Scientist: The target is a bacterial cobalamin adenosyltransferase, with this sequence: MSLVLSVPSSVITASAASLACQAAVAHAEALGIRINVAVTDASGTLAAFLRMPNAFLHSIDIAIDKAYTAASFGFPTSQWGGVIGDDELLRIGLNQRQRLVLFGGGLPIVAGGQRIGGIGVSGGSAEQDEACARAGLKALGLD

The starting minibinder is: SSNLSEEELEEEIFEDLEELYEKYKEEGMSEEEFFELVKEFLKNNYGIEGAVDEFFYLVMRLQQ

Co-folded model of the target and the binder:
């Protein structure tokens, strides 16, 4: 047996995804903003979503894409500036990717050293969105 | 008085941003200058201060 053909993986539960969304919304209420929040599994597949009344309609897909981006790359979407640096060709190429979001509001969900998903928030400033996403992680007992 | 639905209001905002984008292209503004223009426009005309990155992201992608 010289080639391993598959590996086990973990998928965030619907209950955990829902709880993270609810906590993000609770934090948005405390900040006085209206958000959309999405949680994906590690493949970037949507697991849960909440829209606060009067949150921007265009933010729906952006929240989902922030979760997708964070699940895919495994770091906060606010860190893209540091990752890209001065590489103009990389900046141009990445900005043409359909679902890639290069500004803050997305966080990977890591449990026991394993990436099990991503959370994305849109509707406020990039910093407020990330704070709401972090409140979602805190509700799961994560940082 | 205008009682726009959520959809109609966002459509109006993006119509205005599209006009700003045309100015940006015609005048040869940098992306940084255009971002500041979008930010000031949203604040002054719609009272939007927080979600500027999202509006900028969308207007730049829809026009390319």
């Amino acid at each position: 047996m010289s080639l391993v053909l598959s590996v086990p993986s973990s998928v965030i539960t619907a209950s955990a995804a829902s709880l993270a969304c609810q906590a993000a919304v609770a934090h948005a209420e405390a900040l006085g903003i209206r958000i959309n929040v999405a949680v994906t599994d590690a493949s970037g597949t949507l697991a849960a979503f909440l829209r606060m009344p009067n949150a921007f309609l265009h933010s729906i897909d952006i929240a989902i894409d922030k979760a997708y981006t964070a699940a895919s790359f495994g770091f906060p979407t606010s860190q893209w500036g540091g990752v890209i640096g001065d590489d103009e060709l990389l900046r141009i190429g990445l900005n043409q990717r359909q679902r890639l979001v290069l500004f803050g509001g997305g966080l990977p969900i890591v449990a026991g050293g394993q990436r099990i998903g991503g959370i994305g928030v849109s509707g406020g400033s990039a910093e407020q969105d990330e704070a709401c996403a972090r409140a979602g992680l805190k509700a799961l007992g994560l940082d | 008085s205008s009682n726009l639905s959520e959809e109609e209001l966002e459509e109006e905002i993006f119509e205005d941003l599209e006009e700003l984008y045309e100015k940006y292209k015609e005048e040869g503004m940098s992306e940084e200058e255009f971002f500041e223009l979008v930010k000031e426009f949203l604040k002054n005309n719609y009272g939007i201060e927080g979600a500027v990155d999202e509006f900028f992201y969308l207007v730049m992608r829809l026009q390319q």

Colleague: Every structure and outcome here is a computed prediction, not a laboratory measurement.

Scientist: I'm worried that changing the binder with E6R, F14Q and A51S might wreck binding. Should I be?

Colleague: Yes, predicted binding is far worse, with no reliable placement. Binder Glu6 forms a salt bridge with target Arg51, which arginine would probably repel. Binder Phe14 and Ala51 touch target His58 and Phe56, so their polar replacements may contribute.

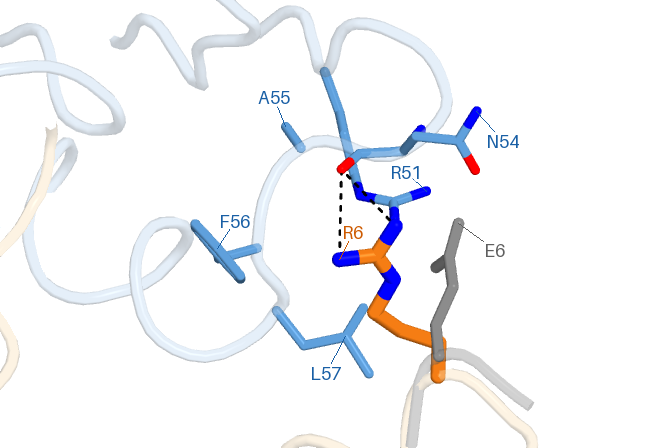
E6R near target Arg51, Phe56 and Leu57, with old side chains gray, new ones orange and target residues blue. In every panel, a dashed line is a polar contact in that particular model; the discussion ignores those that don't recur across predictions.

Scientist: What's the outcome of E6A, E10L and L58V?

Colleague: A large predicted reduction, and the pose becomes uncertain. Leucine cannot make binder Glu10's hydrogen bonds to target His58 and the backbone of Leu57 and His58. The other changes remove the salt bridge and shorten a side chain resting against target His58 and Ile62.

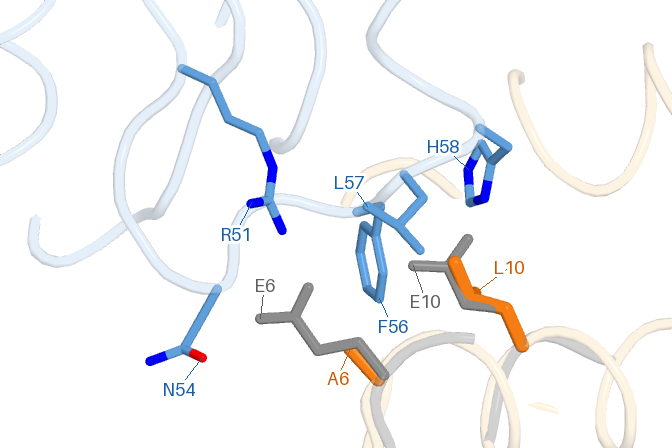
E10L and E6A overlaid on the baseline pose, near target Arg51, Leu57 and His58.

Scientist: Is binding lost with E10K, F14Y and R61E?

Colleague: Yes, it is predicted to fall sharply, leaving no dependable pose. Binder Arg61 hydrogen-bonds to the backbone of target Asn95, Arg97 and Leu100. Reversing the charges at binder positions 10 and 61 probably mismatches both with their backbone partners.

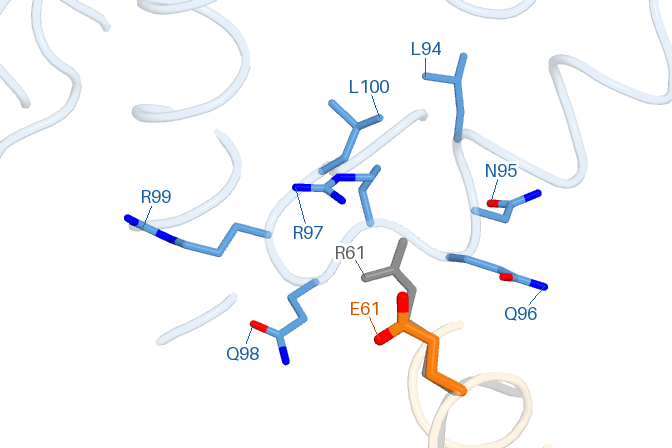
R61E overlaid on the baseline pose, near target Asn95, Arg97 and Leu100.

Scientist: Should I worry about E6I, L58T, V59A and R61K?

Colleague: No, they should enhance binding, and this becomes the baseline. Binder Ile6 trades the salt bridge for packing on target Phe56, while still touching Leu57. Binder Thr58 leaves target Ile62 but hydrogen-bonds to His58, and Lys61 keeps the bonds to target Asn95 and Arg97. Ala59 has no steady contact.

Binder Glu54 gains a salt bridge with target Lys66, though it loses hydrogen bonds to target His58 and Ser59, and binder Glu10 now packs against that histidine's side chain instead of bonding to it. No single change can take the credit.

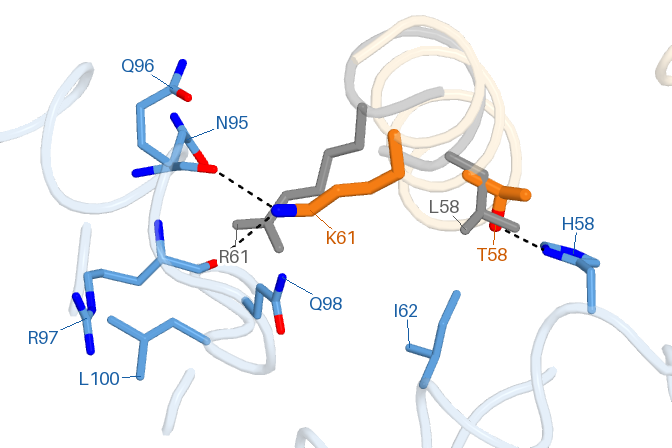
R61K and L58T near target His58, Ile62, Asn95 and Arg97.

Scientist: What does L62R do?

Colleague: It improves predicted binding and joins the baseline. Binder Leu62 has no steady contact and arginine only grazes target His58, so contacts explain little.

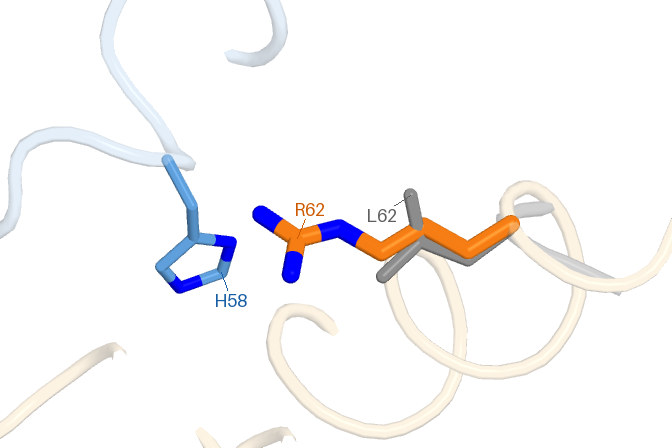
L62R beside target His58.

Scientist: Is binding lost with S2E?

Colleague: No, predicted binding is about the same. Neither residue engages the target from this binder loop, and the baseline keeps serine.

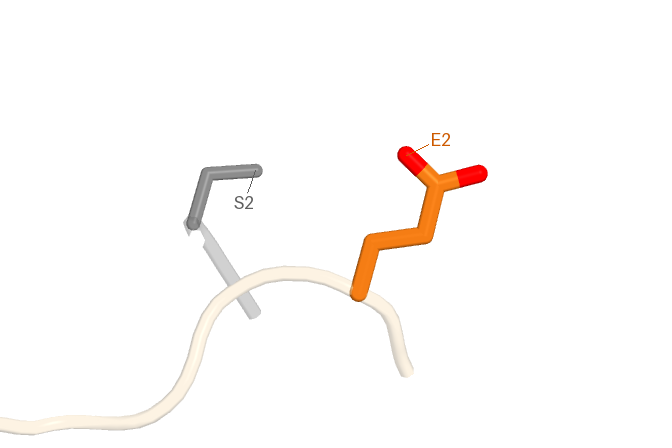
S2E with the old binder overlaid on the new pose and no target residue close enough to draw.

Scientist: Might K61I hurt binding?

Colleague: Yes, binding is predicted to worsen. Binder Lys61 donates hydrogen bonds to the backbone of target Asn95 and Arg97. Isoleucine's side chain has no donor and makes no lasting contact, so those bonds appear to matter.

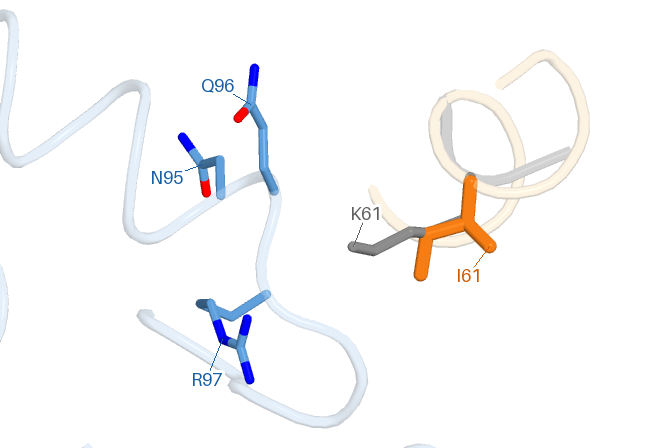
K61I near target Asn95, Gln96 and Arg97.

Scientist: What comes of E10L, D53I and E54V?

Colleague: A steep predicted decline, with no trustworthy pose. Binder Asp53 lies against target Phe103, while Glu54 pairs with target Lys66 and bonds to the Gly123 backbone. Hydrophobic replacements at binder positions 10 and 54 probably leave polar target groups unpartnered.

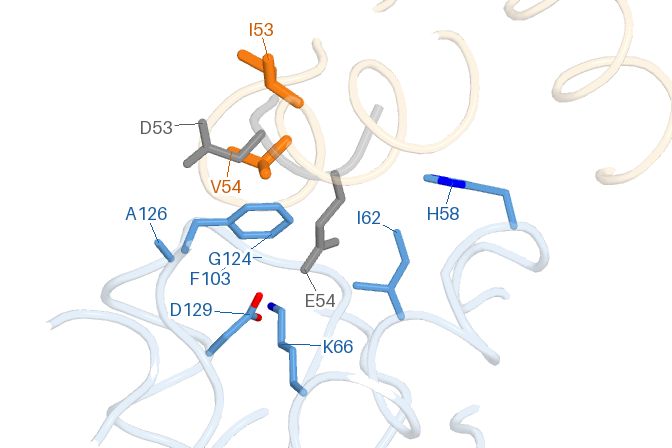
E54V and D53I overlaid on the baseline pose, near target Ile62, Lys66 and Phe103.

Scientist: Do E12R, E54D and Q63F cost binding?

Colleague: No, it is predicted to stay about level, and the baseline stands. Binder Asp54 keeps the links to target Lys66 and Gly123, loses packing on Phe103 and hydrogen-bonds to Ser122. Like glutamate, it sits near negatively charged target Asp129. The other positions have no steady contact.

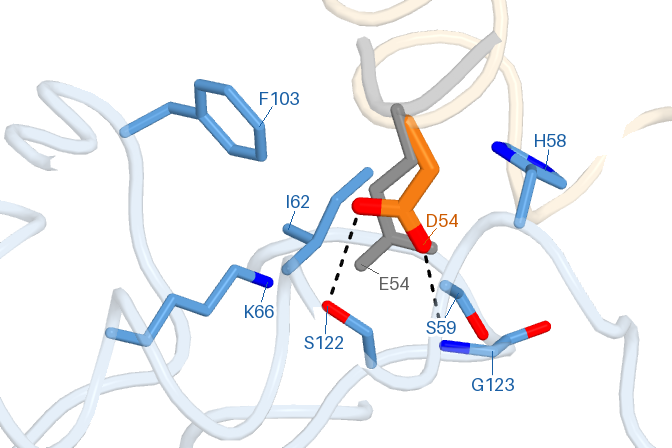
E54D near target Lys66, Phe103, Ser122 and Gly123.

Scientist: Should E15A, L17F, E54D and K61R concern me?

Colleague: Yes, predicted binding is worse. Binder Asp54 behaves as before, Arg61 adds a backbone bond to target Gln98, and binder Tyr57 reaches target Val101. These contacts don't explain the decline. Binder positions 15 and 17 don't engage the target, but might affect the first helix.

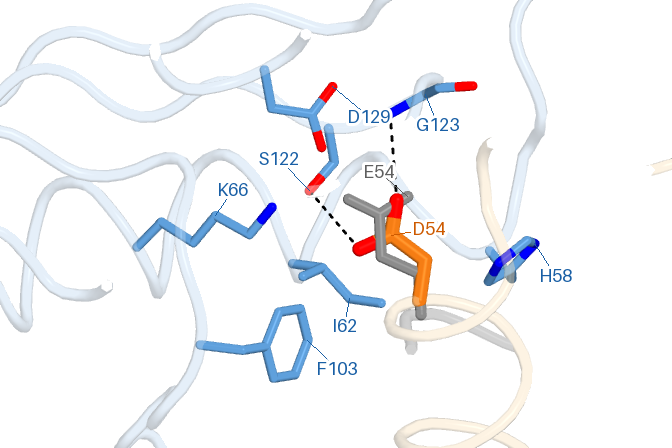
E54D near target Ile62, Lys66, Ser122 and Asp129.

Scientist: What's the outcome of E7W, F14Q, E54I and Y57F?

Colleague: A large predicted reduction, without a settled pose. Binder position 54 loses its acid, and Tyr57 loses the hydroxyl that likely bonds to target Leu100's backbone. Residues touching target Leu57 and His58 change too, so the cause is unresolved.

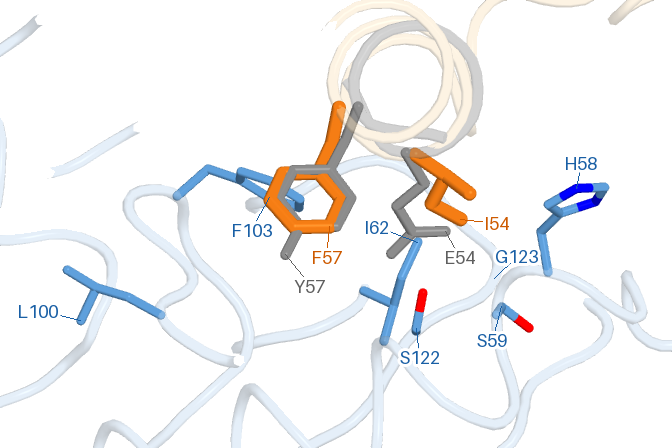
E54I and Y57F near target Ile62, Leu100 and Phe103.

Scientist: Is binding lost with E7Q, E10Q and E54I?

Colleague: Yes, it is predicted to drop heavily, and placement is unreliable. Binder Glu7 and Glu10 both touch target Leu57, and glutamine keeps their size without their charge. Isoleucine cannot pair with target Lys66, which may be damaging enough alone.

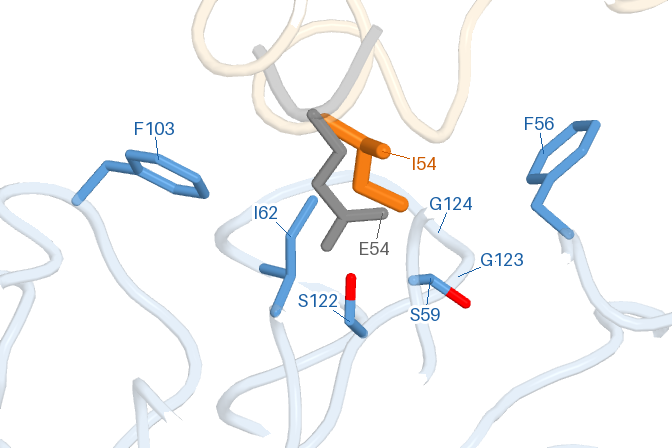
E54I near target Ile62, Phe103, Ser122 and Gly123.

Scientist: I'm worried about F41N, E54D and Q63F. Should I be?

Colleague: No, they should enhance binding, and all enter the baseline. Binder Asp54 again bonds to target Ser122, and binder Tyr57 gains packing on target Val101. Positions 41 and 63 make no steady contact. E54D and Q63F were neutral alongside E12R, so either F41N helps or E12R masked a gain; the contacts don't say which.

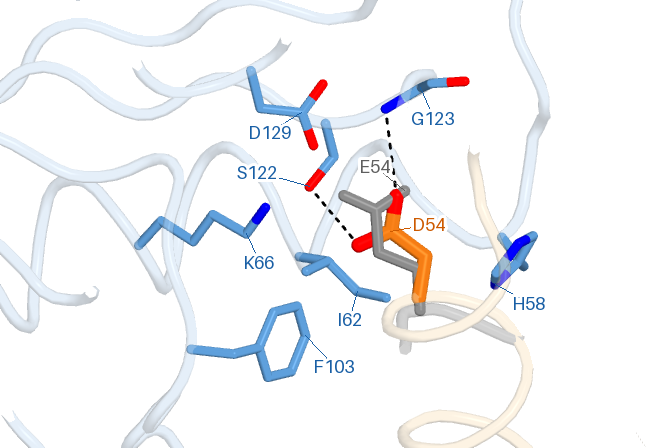
E54D among target Lys66, Ser122, Gly123 and Asp129.

Scientist: What does D54F do?

Colleague: It greatly reduces predicted binding. The ring packs against target Phe56, His58, Ser59 and Ile62, but the links to Lys66, Ser122 and Gly123 disappear. Neighbors shift too: binder Asp53 leaves target Phe103 for Ala126, and binder Phe55 leaves target His58. Even new hydrogen bonds from binder Glu10 and Arg62 to that histidine apparently cannot compensate for losing the acid.

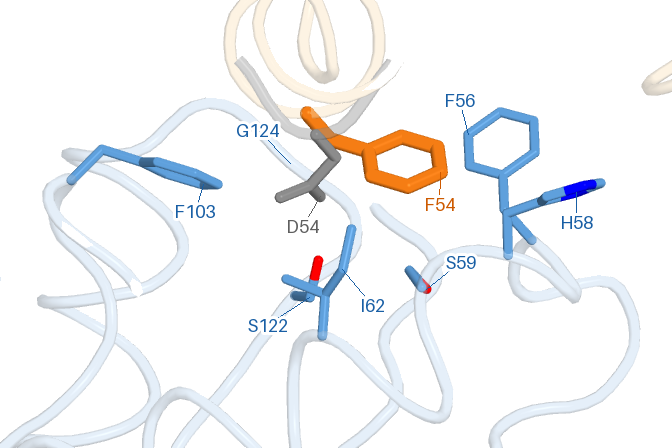
D54F near target Phe56, His58, Ser59 and Ile62.

Scientist: Is binding lost with E7W, E10L and K61D?

Colleague: Yes, the predicted decline is severe, with no credible pose. Binder positions 10 and 61 both lose groups that bond to target backbone, a likely cause. Tryptophan may also crowd target Leu57.

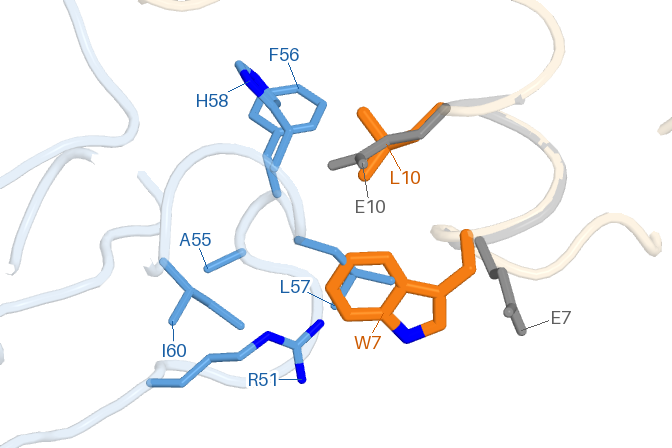
E10L and E7W overlaid on the baseline pose, near target Phe56, Leu57 and His58.

Scientist: Could E31L harm binding?

Colleague: Yes, it is predicted to weaken. In the baseline, Glu31 on the binder's second helix forms a salt bridge with target Arg91. Leucine makes no steady contact, suggesting that the charge pair contributes.

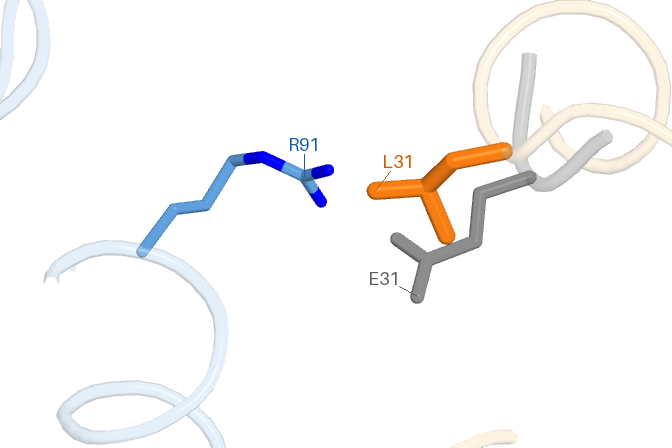
E31L beside target Arg91.

Scientist: What's the outcome of E10R, E31F, A51K and D53R?

Colleague: A large predicted reduction, with placement in doubt. The binder loses the acids facing target Arg91 and the Leu57 and His58 backbone. Long, positive side chains also replace small ones against target Phe56 and Phe103. Any of these could contribute.

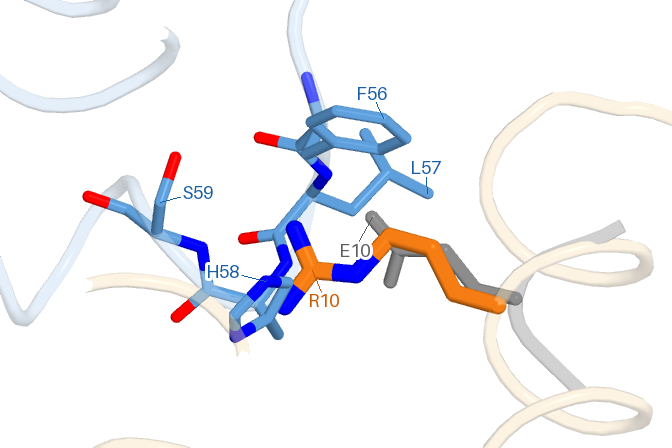
E10R overlaid on the baseline pose, near target Phe56, Leu57 and His58.

Scientist: Is binding lost with D53Q, K61Y and R62H?

Colleague: Yes, predicted binding is far weaker. Binder Gln53 still touches target Phe103, but Tyr61 only leans on target Asn95, without lysine's backbone bonds, which probably explains part of the drop. Binder His62 has no steady contact, and binder Tyr57 and Thr58 lose packing on target Val101 and His58, respectively.

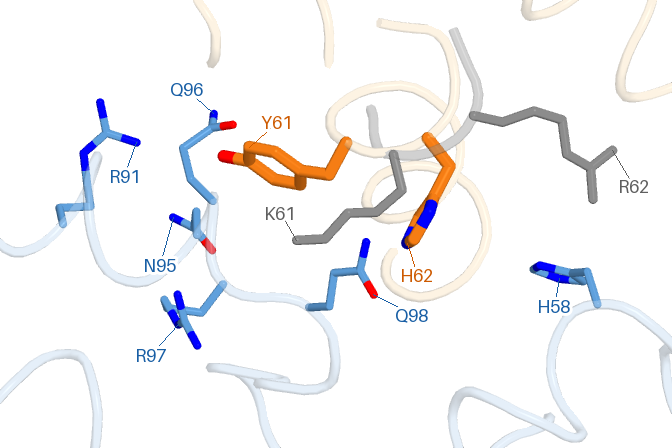
K61Y and R62H near target His58, Asn95 and Arg97.

Scientist: Which design is best overall?

Colleague: The one carrying E6I, F41N, E54D, L58T, V59A, R61K, L62R and Q63F. It is predicted to bind far better than the start, with a confident interface: SSNLSIEELEEEIFEDLEELYEKYKEEGMSEEEFFELVKENLKNNYGIEGAVDDFFYTAMKRFQ

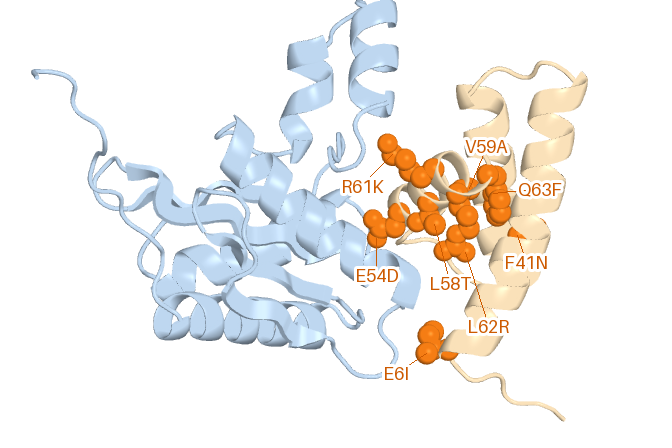
The final complex, with the target pale blue, the binder pale orange and side chains differing from the start as orange spheres.

Scientist: What does this target want from a binder?

Colleague: The predictions favor an acid at binder position 54 facing target Lys66, a positive hydrogen-bond donor such as Lys61 at the backbone of target Asn95 and Arg97, and Glu31 opposite target Arg91. Single changes support each. They also favor keeping binder Glu10 against the backbone of target Leu57 and His58, although it only ever changed alongside other residues.

Around these, the favored design covers target Phe56 with nonpolar Ile6, Ile48, Ala51 and Phe55. It meets target His58 with Phe14 and the hydroxyl of Thr58, and lays Tyr57's ring against target Ile62, Val101 and Phe103. Binder Arg62 is favored despite little contact.

The predictions argue against hydrophobic replacements at the charged positions and, less directly, against charge reversals at binder positions 10 and 61. Where the target offers a charge or exposed backbone, they prefer a matching polar partner to extra packing.